# Fitting a minibinder to ClpP, side chain by side chain

How do you cover a surface where oily side chains lie beside charged ones? A binder must displace water from the former without leaving the latter buried and unpaired. Here a 66-residue minibinder faces that problem at a mostly helical site on ClpP, the proteolytic subunit of the ATP-dependent Clp protease.

Target sequence: MAFDRSSVVSNLVPIVVEQTNRGERSYDIYSRLLKERIIFITGQVYDDMASLICAQILFLESENPHKDIALYINSPGGVVTAGLSIYDTLRYVKCDIATLCMGQACSMGSLLLTAGTKGKRYSLPNARVMIHQPSGGAQGQATDIEIQAREILKMRQRLNEMYVHHTGKSLADIERAMERDNFMSAEEAKTFGLIDHVVTDRPTALALEANKDKL

Starting binder: SRERTRRAQALVARFGLPDMIRAIAQLTSMIRDPEFRRRLIRFYRRLAAGVPGGSEALERLLRRIS

Structure prediction before any mutation:
């Protein structure tokens, strides 16, 4: 059962593969991980990656809507609308979502981390989490600039409300915390309410298997 | 299955049919286990059938990677 290196993994899934330096075994590993209901979110979040992640989420729900889906996150963030498409899909499916921060979960990566099911949001001890408001720019006639400014302020408000929902912090606390780049250790992220547990190793299939009996 | 069709239509509205089909083809090509791949393809054929032009687009891409 040799891995076929002429396969399209490195060409068709560049976002996921860019965080792995194993060519020969990539296909075999992804098959096994997806069968275990594990989805990696690695590297920058943009539209091609988001559509692939959403496809995986939908497939896993179709296989069993009562088993957890695990998201393993090592991401600096990326395009807000791409991250929101993943977020909406996670909120849409019936499965509980377990999340694990490995390395970093920054910006939109932190939203996806905290969007996991309460009690099932994890980080490795030396990972970092970062939250901040969205950034943007605008140019053109005065009206064009005004339109773009209104849009990013609406986006900021929506994102703040999502963090309020997932952390339980007040809107004022979230607004203050999001004003500038706010880097947190795993323990600080737990205290803030972004995650539930700091673990010494990745949640195993045994931890996720314990949850697959829920209805 | 009608609910899955409506979910497919919602996702196509968000991503567009070409991006969704490309993502499905990419995922299909990653899966080596023949039985698991058949389940994956069967699911996405049903999903694509719920979207105008989806079945034709999916089958065209699957032929290219077979």
């Amino acid at each position: 059962m040799a891995f076929d290196r002429s396969s399209v993994v490195s060409n068709l899934v560049p976002i996921v593969v860019e965080q792995t330096n194993r060519g020969e075994r990539s296909y075999d590993i992804y098959s096994r991980l997806l069968k275990e209901r594990i989805i990696f979110i690695t590297g920058q979040v943009y539209d091609d990656m988001a559509s692939l992640i959403c496809a995986q989420i939908l497939f896993l729900e179709s296989e069993n809507p009562h088993k957890d889906i695990a998201l393993y996150i090592n991401s600096p963030g990326g395009v807000v609308t791409a991250g929101l498409s993943i977020y909406d899909t996670l909120r849409y499916v019936k499965c509980d979502i377990a999340t694990l921060c490995m390395g970093q979960a920054c910006s939109m990566g932190s939203l996806l981390l905290t969007a996991g099911t309460k009690g099932k949001r994890y980080s490795l001890p030396n990972a970092r989490v970062m939250i901040h408001q969205p950034s943007g720019g605008a140019q053109g006639q005065a009206t064009d600039i005004e339109i773009q400014a209104r849009e990013i302020l609406k986006m900021r408000q929506r994102l703040n409300e999502m963090y309020v929902h997932h952390t339980g912090k007040s809107l004022a606390d979230i607004e203050r915390a999001m004003e500038r780049d706010n880097f947190m250790s795993a323990e600080e992220a737990k205290t803030f309410g972004l995650i539930d547990h700091v673990v010494t190793d990745r949640p195993t299939a045994l931890a996720l298997e314990a949850n697959k009996d829920k209805l | 299955s009608r609910e899955r069709t409506r979910r497919a239509q919602a996702l196509v509205a968000r991503f567009g049919l070409p991006d969704m089909i490309r993502a499905i083809a990419q995922l299909t090509s990653m899966i080596r286990d023949p039985e698991f791949r058949r389940r994956l393809i069967r699911f996405y054929r049903r999903l694509a059938a719920g979207v105008p032009g989806g079945s034709e687009a999916l089958e065209r891409l699957l032929r290219r990677i077979s």

All structures and outcomes here are predictions, with no affinity measurements behind them. Each variant is built from and compared with the template, the best design so far, and only an improvement replaces it.

## Leu40→Glu

What does a carboxylate do at this position in the binder's third helix? Predicted affinity falls sharply. Leu40 rests against target Phe59, whereas the variant cannot be placed reliably. Stripping water from a charge beside that ring is probably costly.

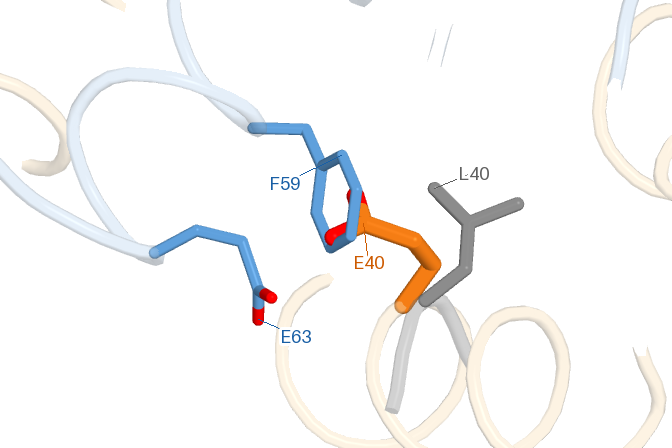
Leu40→Glu overlaid on the template's pose near target Phe59 and Glu63, with the old side chain gray, the new orange and the target blue. Here and below, any dashes link polar atoms that lie close in one sampled model; the text counts only contacts that most of the models share.

## Arg7→Gln

What if the first helix gives up a positive charge? Predicted affinity is essentially unchanged. Glutamine keeps the contact with target Tyr92 but loses both a salt bridge to target Glu61 and a repulsion from target Lys94, effects that may cancel.

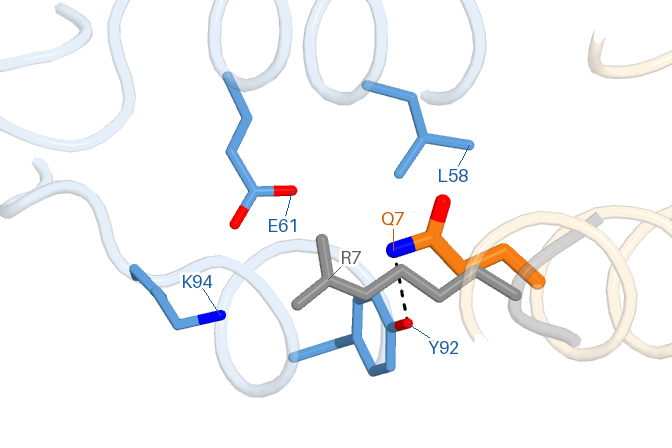
Arg7→Gln near target Glu61, Tyr92 and Lys94.

## Ala23→Ile/Met30→Ile

How do two isoleucines suit the second helix? The variant underperforms in silico. Ala23 fits against target Ser51 and Leu52, and Met30 against target Tyr30. Branched side chains might crowd either spot, but there is no dependable model of the variant to check.

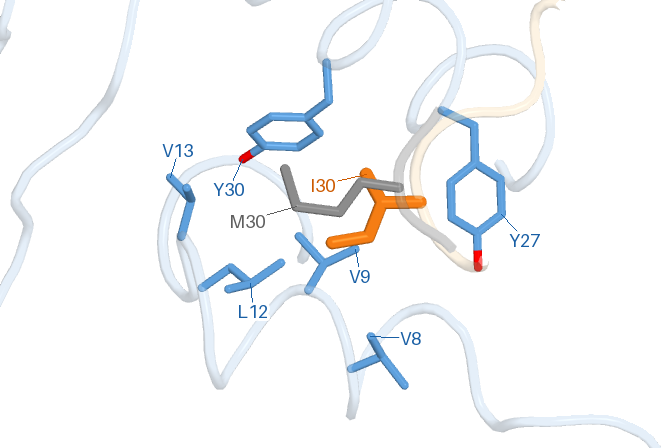
Met30→Ile near target Tyr27 and Tyr30.

## Phe36→Leu

What follows from trading a ring for a smaller hydrophobe? The modelled interaction gets stronger, and this becomes the template. Leu36 keeps target Leu34 and Phe59 as partners and meets Ser31 in place of Lys35. Binder Arg39 now reaches target Phe59, and binder Leu40 target Leu34, suggesting that the helix settles more snugly.

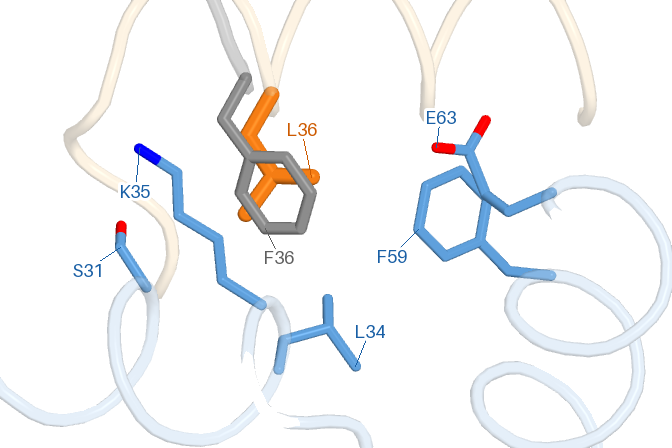
Phe36→Leu among target Ser31, Leu34, Lys35 and Phe59.

## Leu11→Ala/Met30→Ile/Ile31→Val/Tyr44→Phe

What happens when three side chains shrink and another branches? This is a poorer predicted binder. Ala11 gives up target Leu58, Thr89 and Tyr92, and Val31 only grazes its former partners. Ile30 adds target Tyr27, while Phe44 loses the hydrogen bond to the backbone of target Ala55. Thinner packing may contribute, though no single substitution can be blamed.

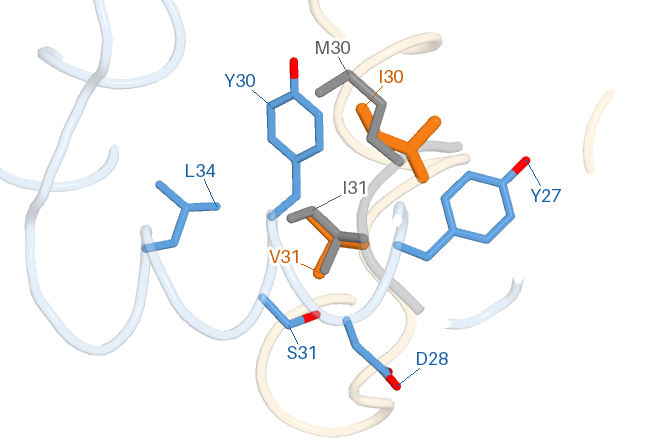
Ile31→Val and Met30→Ile near target Tyr27, Tyr30, Ser31 and Leu34.

## Phe15→Tyr/Phe43→Val

Suppose one phenylalanine gains a hydroxyl and another loses its ring? Predicted affinity falls. Tyr15 stays on target Ser85 but leaves Cys54, and the shorter Val43 no longer reaches target Leu58. Either loss of nonpolar contact could matter.

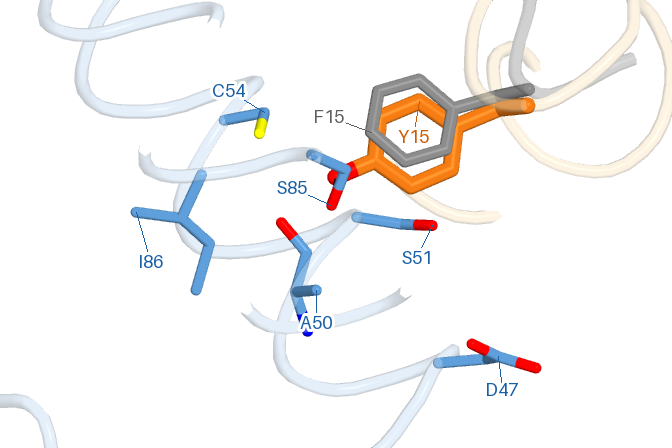
Phe15→Tyr near target Ala50, Cys54 and Ser85.

## Arg39→Val/Tyr44→Ser

How does the third helix fare with two shorter side chains? The modelled interaction gets weaker. Val39 still touches target Phe59 but cannot form the salt bridge with target Glu63. Ser44, despite its hydroxyl, seems too short to retain tyrosine's packing and hydrogen bond at target Ala55.

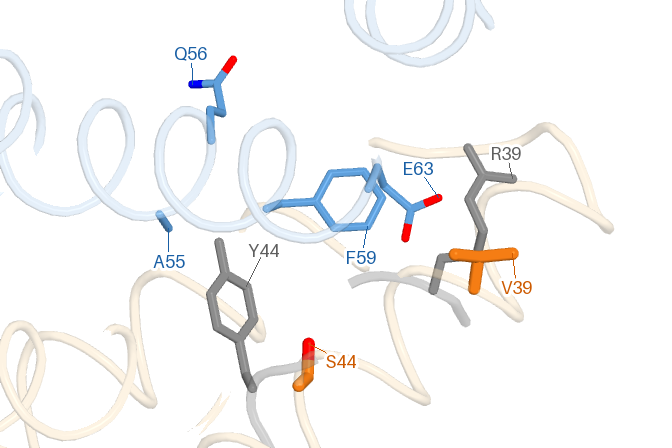
Arg39→Val and Tyr44→Ser near target Ala55, Phe59 and Glu63.

## Arg7→Ser/Leu11→Met/Met30→Leu/Asp33→Val

What about removing two charges and exchanging two hydrophobes? The variant underperforms badly in silico. Ser7 hardly reaches target Tyr92, and Met11 retains only target Leu58, so the first helix may loosen. Val33 keeps a backbone hydrogen bond to target Ser31 but forfeits a salt bridge to target Arg25. Leu30 preserves methionine's contact.

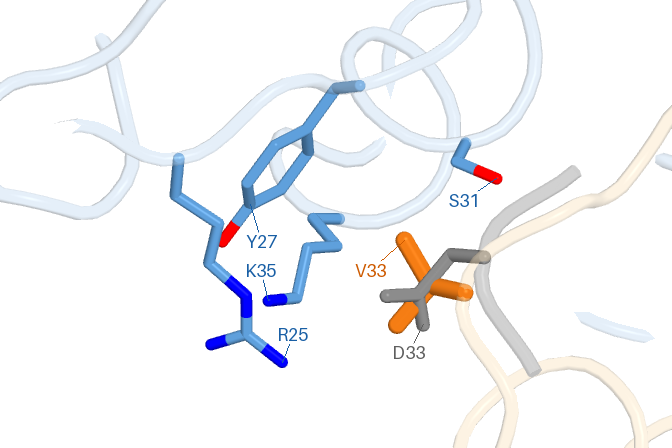
Asp33→Val near target Arg25, Tyr27, Ser31 and Lys35.

## Leu36→Phe/Arg39→Gly

What if the ring returns with a glycine nearby? Predicted affinity falls steeply. Both template residues touch target Phe59, and Arg39 pairs with target Glu63, but the variant's placement is uncertain. Glycine has no side chain and tends to destabilize helices, which plausibly compounds the loss of Leu36.

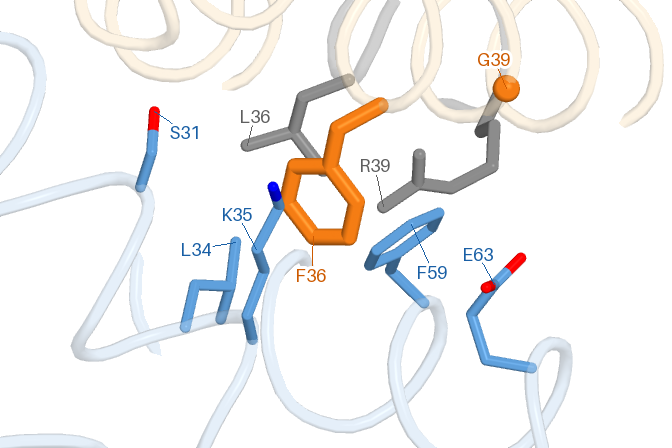
Leu36→Phe and Arg39→Gly near target Leu34, Phe59 and Glu63.

## Arg22→Lys/Leu36→Phe

And if that ring comes with a charge-conserving substitution? The result is a poorer predicted binder. The shorter Lys22 fails to maintain the salt bridge to target Asp48. Binder Arg39 also leaves target Phe59, consistent with leucine at 36 allowing closer packing.

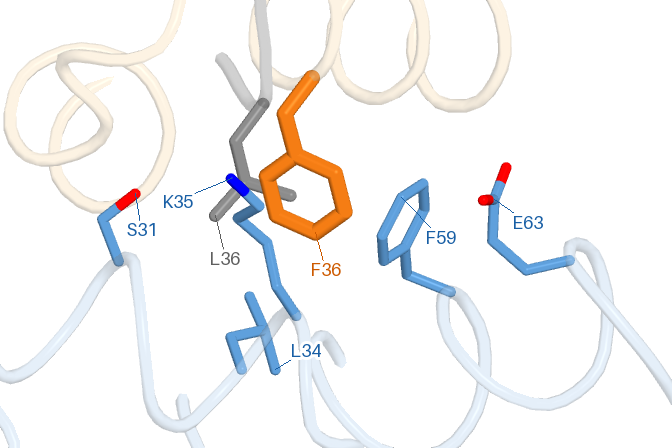
Leu36→Phe among target Leu34, Lys35 and Phe59.

## Ala8→Phe/Arg39→Lys

What comes of a new ring in the first helix and a lysine in the third? Predicted affinity rises greatly, and both enter the template. Phe8 meets target Leu58 as alanine did, but offers more nonpolar surface. Binder Glu3 gains target Tyr92, and Lys39 keeps the salt bridge to target Glu63. These contacts alone cannot apportion the gain.

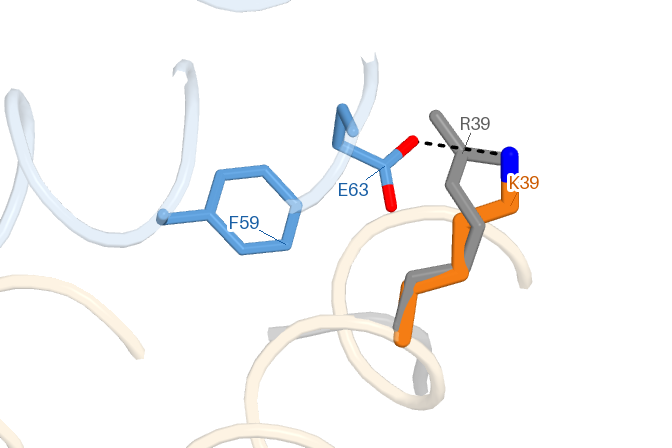
Arg39→Lys beside target Phe59 and Glu63.

## Arg4→Phe/Arg22→Gln

How much do these two arginines matter? The variant performs about equally in silico. Phe4 replaces a salt bridge to target Glu61 with packing there and on target Leu58, while binder Arg7 takes over the bridge. Gln22 lets go of target Asp48. Gains and losses may balance, and the template stays.

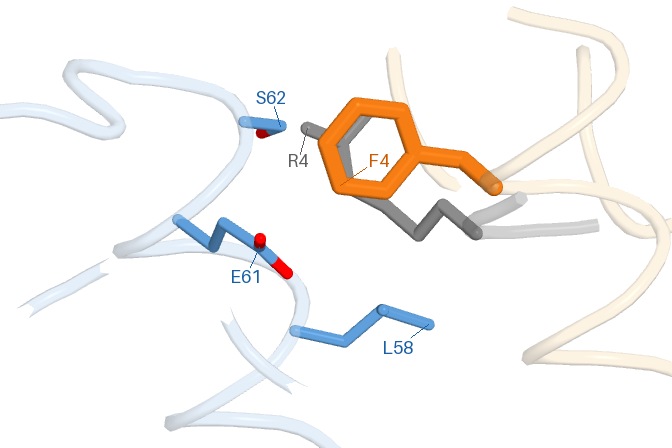
Arg4→Phe near target Leu58, Glu61 and Ser62.

## Arg14→Lys/Ile31→Leu/Arg32→Lys/Leu47→Phe

What do four chemically conservative substitutions add up to? The modelled interaction gets much weaker. Leu31 and Lys32 keep their partners, but Lys14 loses the salt bridge to target Asp47, and binder Phe47 finds no lasting contact. Binder Phe8 also leaves target Leu58, so the disturbance may spread beyond the altered positions.

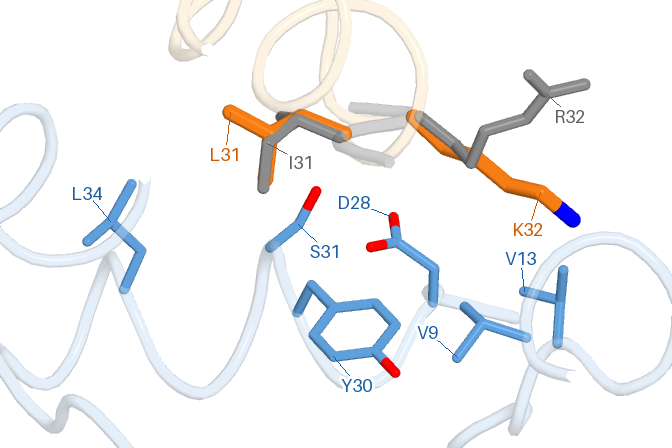
Ile31→Leu and Arg32→Lys near target Asp28, Tyr30, Ser31 and Leu34.

## Phe15→Tyr

What does this hydroxyl do alone? It yields a far poorer predicted binder. Tyr15 gains a hydrogen bond to target Ser85 but leaves Ala50, and binder Arg7 loses its hydrogen bond to target Thr89. The new bond probably cannot repay the cost of dehydrating and accommodating the hydroxyl.

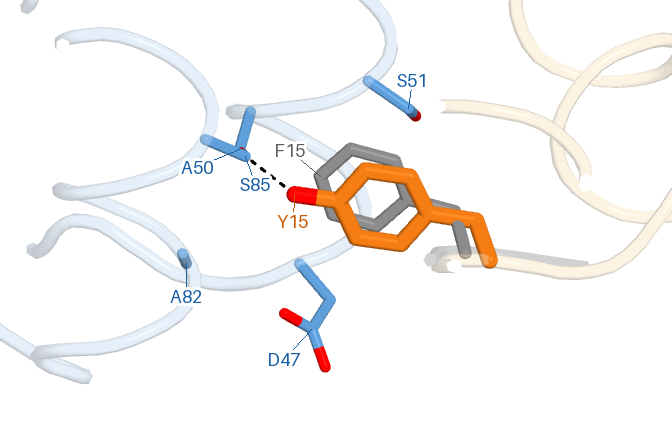
Phe15→Tyr among target Asp47, Ala50, Ser51 and Ser85.

## Phe15→Leu/Arg22→Glu/Lys39→Leu/Phe43→Ser

What if two rings and two positive charges are replaced together? Predicted affinity falls a long way. Salt bridges to target Asp48 and Glu63 disappear. Leu15 trades target Asp47, Ala50 and Ser51 for Cys54, while Ser43 leaves target Leu58 and Ser62. Its new hydrogen bond to target Glu63 apparently cannot compensate.

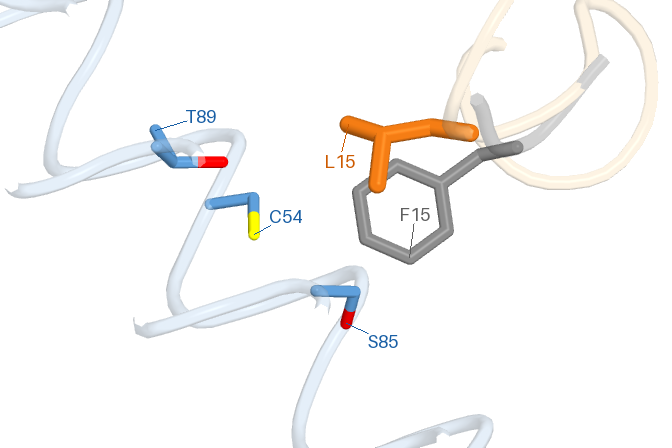
Phe15→Leu near target Cys54, Ser85 and Thr89, with the old binder overlaid on the new pose.

## Asp19→Arg/Ile31→Thr/Lys39→Arg/Leu40→Ile

How does a charge reversal fare alongside three subtler substitutions? The variant outperforms the template in silico, and all four carry forward. Asp19 sat near the like charge of target Asp48, whereas Arg19 forms salt bridges with both that residue and target Asp47. Thr31 makes only glancing contact, and Arg39 and Ile40 remain on target Phe59. Better charge matching is a plausible cause, but it is not tested alone.

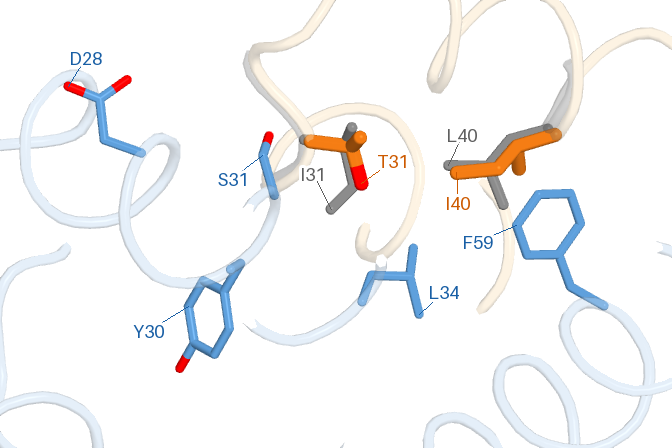
Ile31→Thr and Leu40→Ile near target Ser31, Leu34 and Phe59.

## Arg39→Lys

Does the choice of cation matter here? Predicted affinity holds about steady, so the template keeps arginine. Both residues touch target Phe59 and pair with target Glu63. This suggests that Phe8 supplied most of the earlier gain from Ala8→Phe/Arg39→Lys.

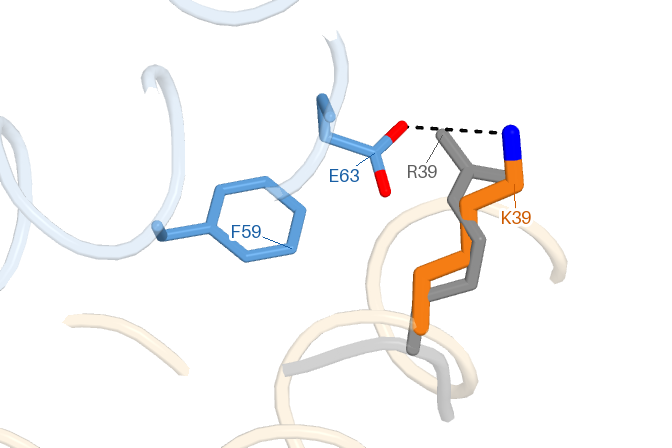
Arg39→Lys next to target Phe59 and Glu63.

## Ala8→Phe/Asp19→Arg/Ile31→Thr/Phe36→Leu/Leu40→Ile

The best design carries these five substitutions and is a far better predicted binder than the start.

Final binder: SRERTRRFQALVARFGLPRMIRAIAQLTSMTRDPELRRRIIRFYRRLAAGVPGGSEALERLLRRIS

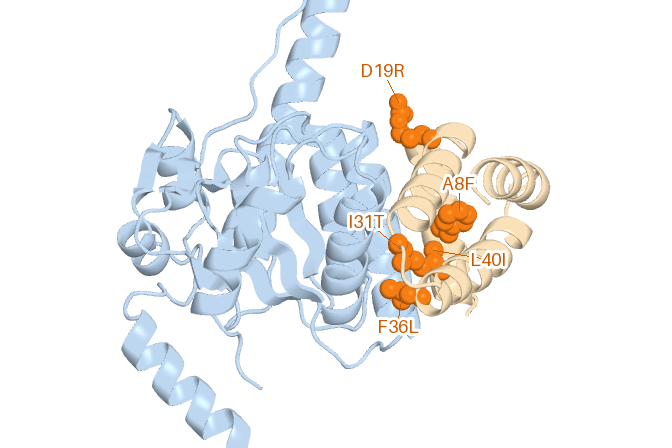
The final complex, with the target pale blue, the binder pale orange and side chains that differ from the start as orange spheres.

So what does this target want? The predictions favor a nonpolar core: binder Phe8, Leu11 and Phe43 over target Leu58, and binder Leu36, Ile40 and Phe43 around target Phe59. They prefer leucine to phenylalanine at binder position 36, and phenylalanine to tyrosine at 15. Small Ala23 and hydrogen-bonding Tyr44 seem worth keeping in the binder, although neither is varied alone.

Around that core, the favored design places Arg19 by target Asp47 and Asp48, and arginine or lysine at 39 by target Glu63. The predictions argue most directly against a carboxylate at binder position 40 or a ring hydroxyl at 15, and more tentatively against shortening its side chains at 11, 39, 43 and 44.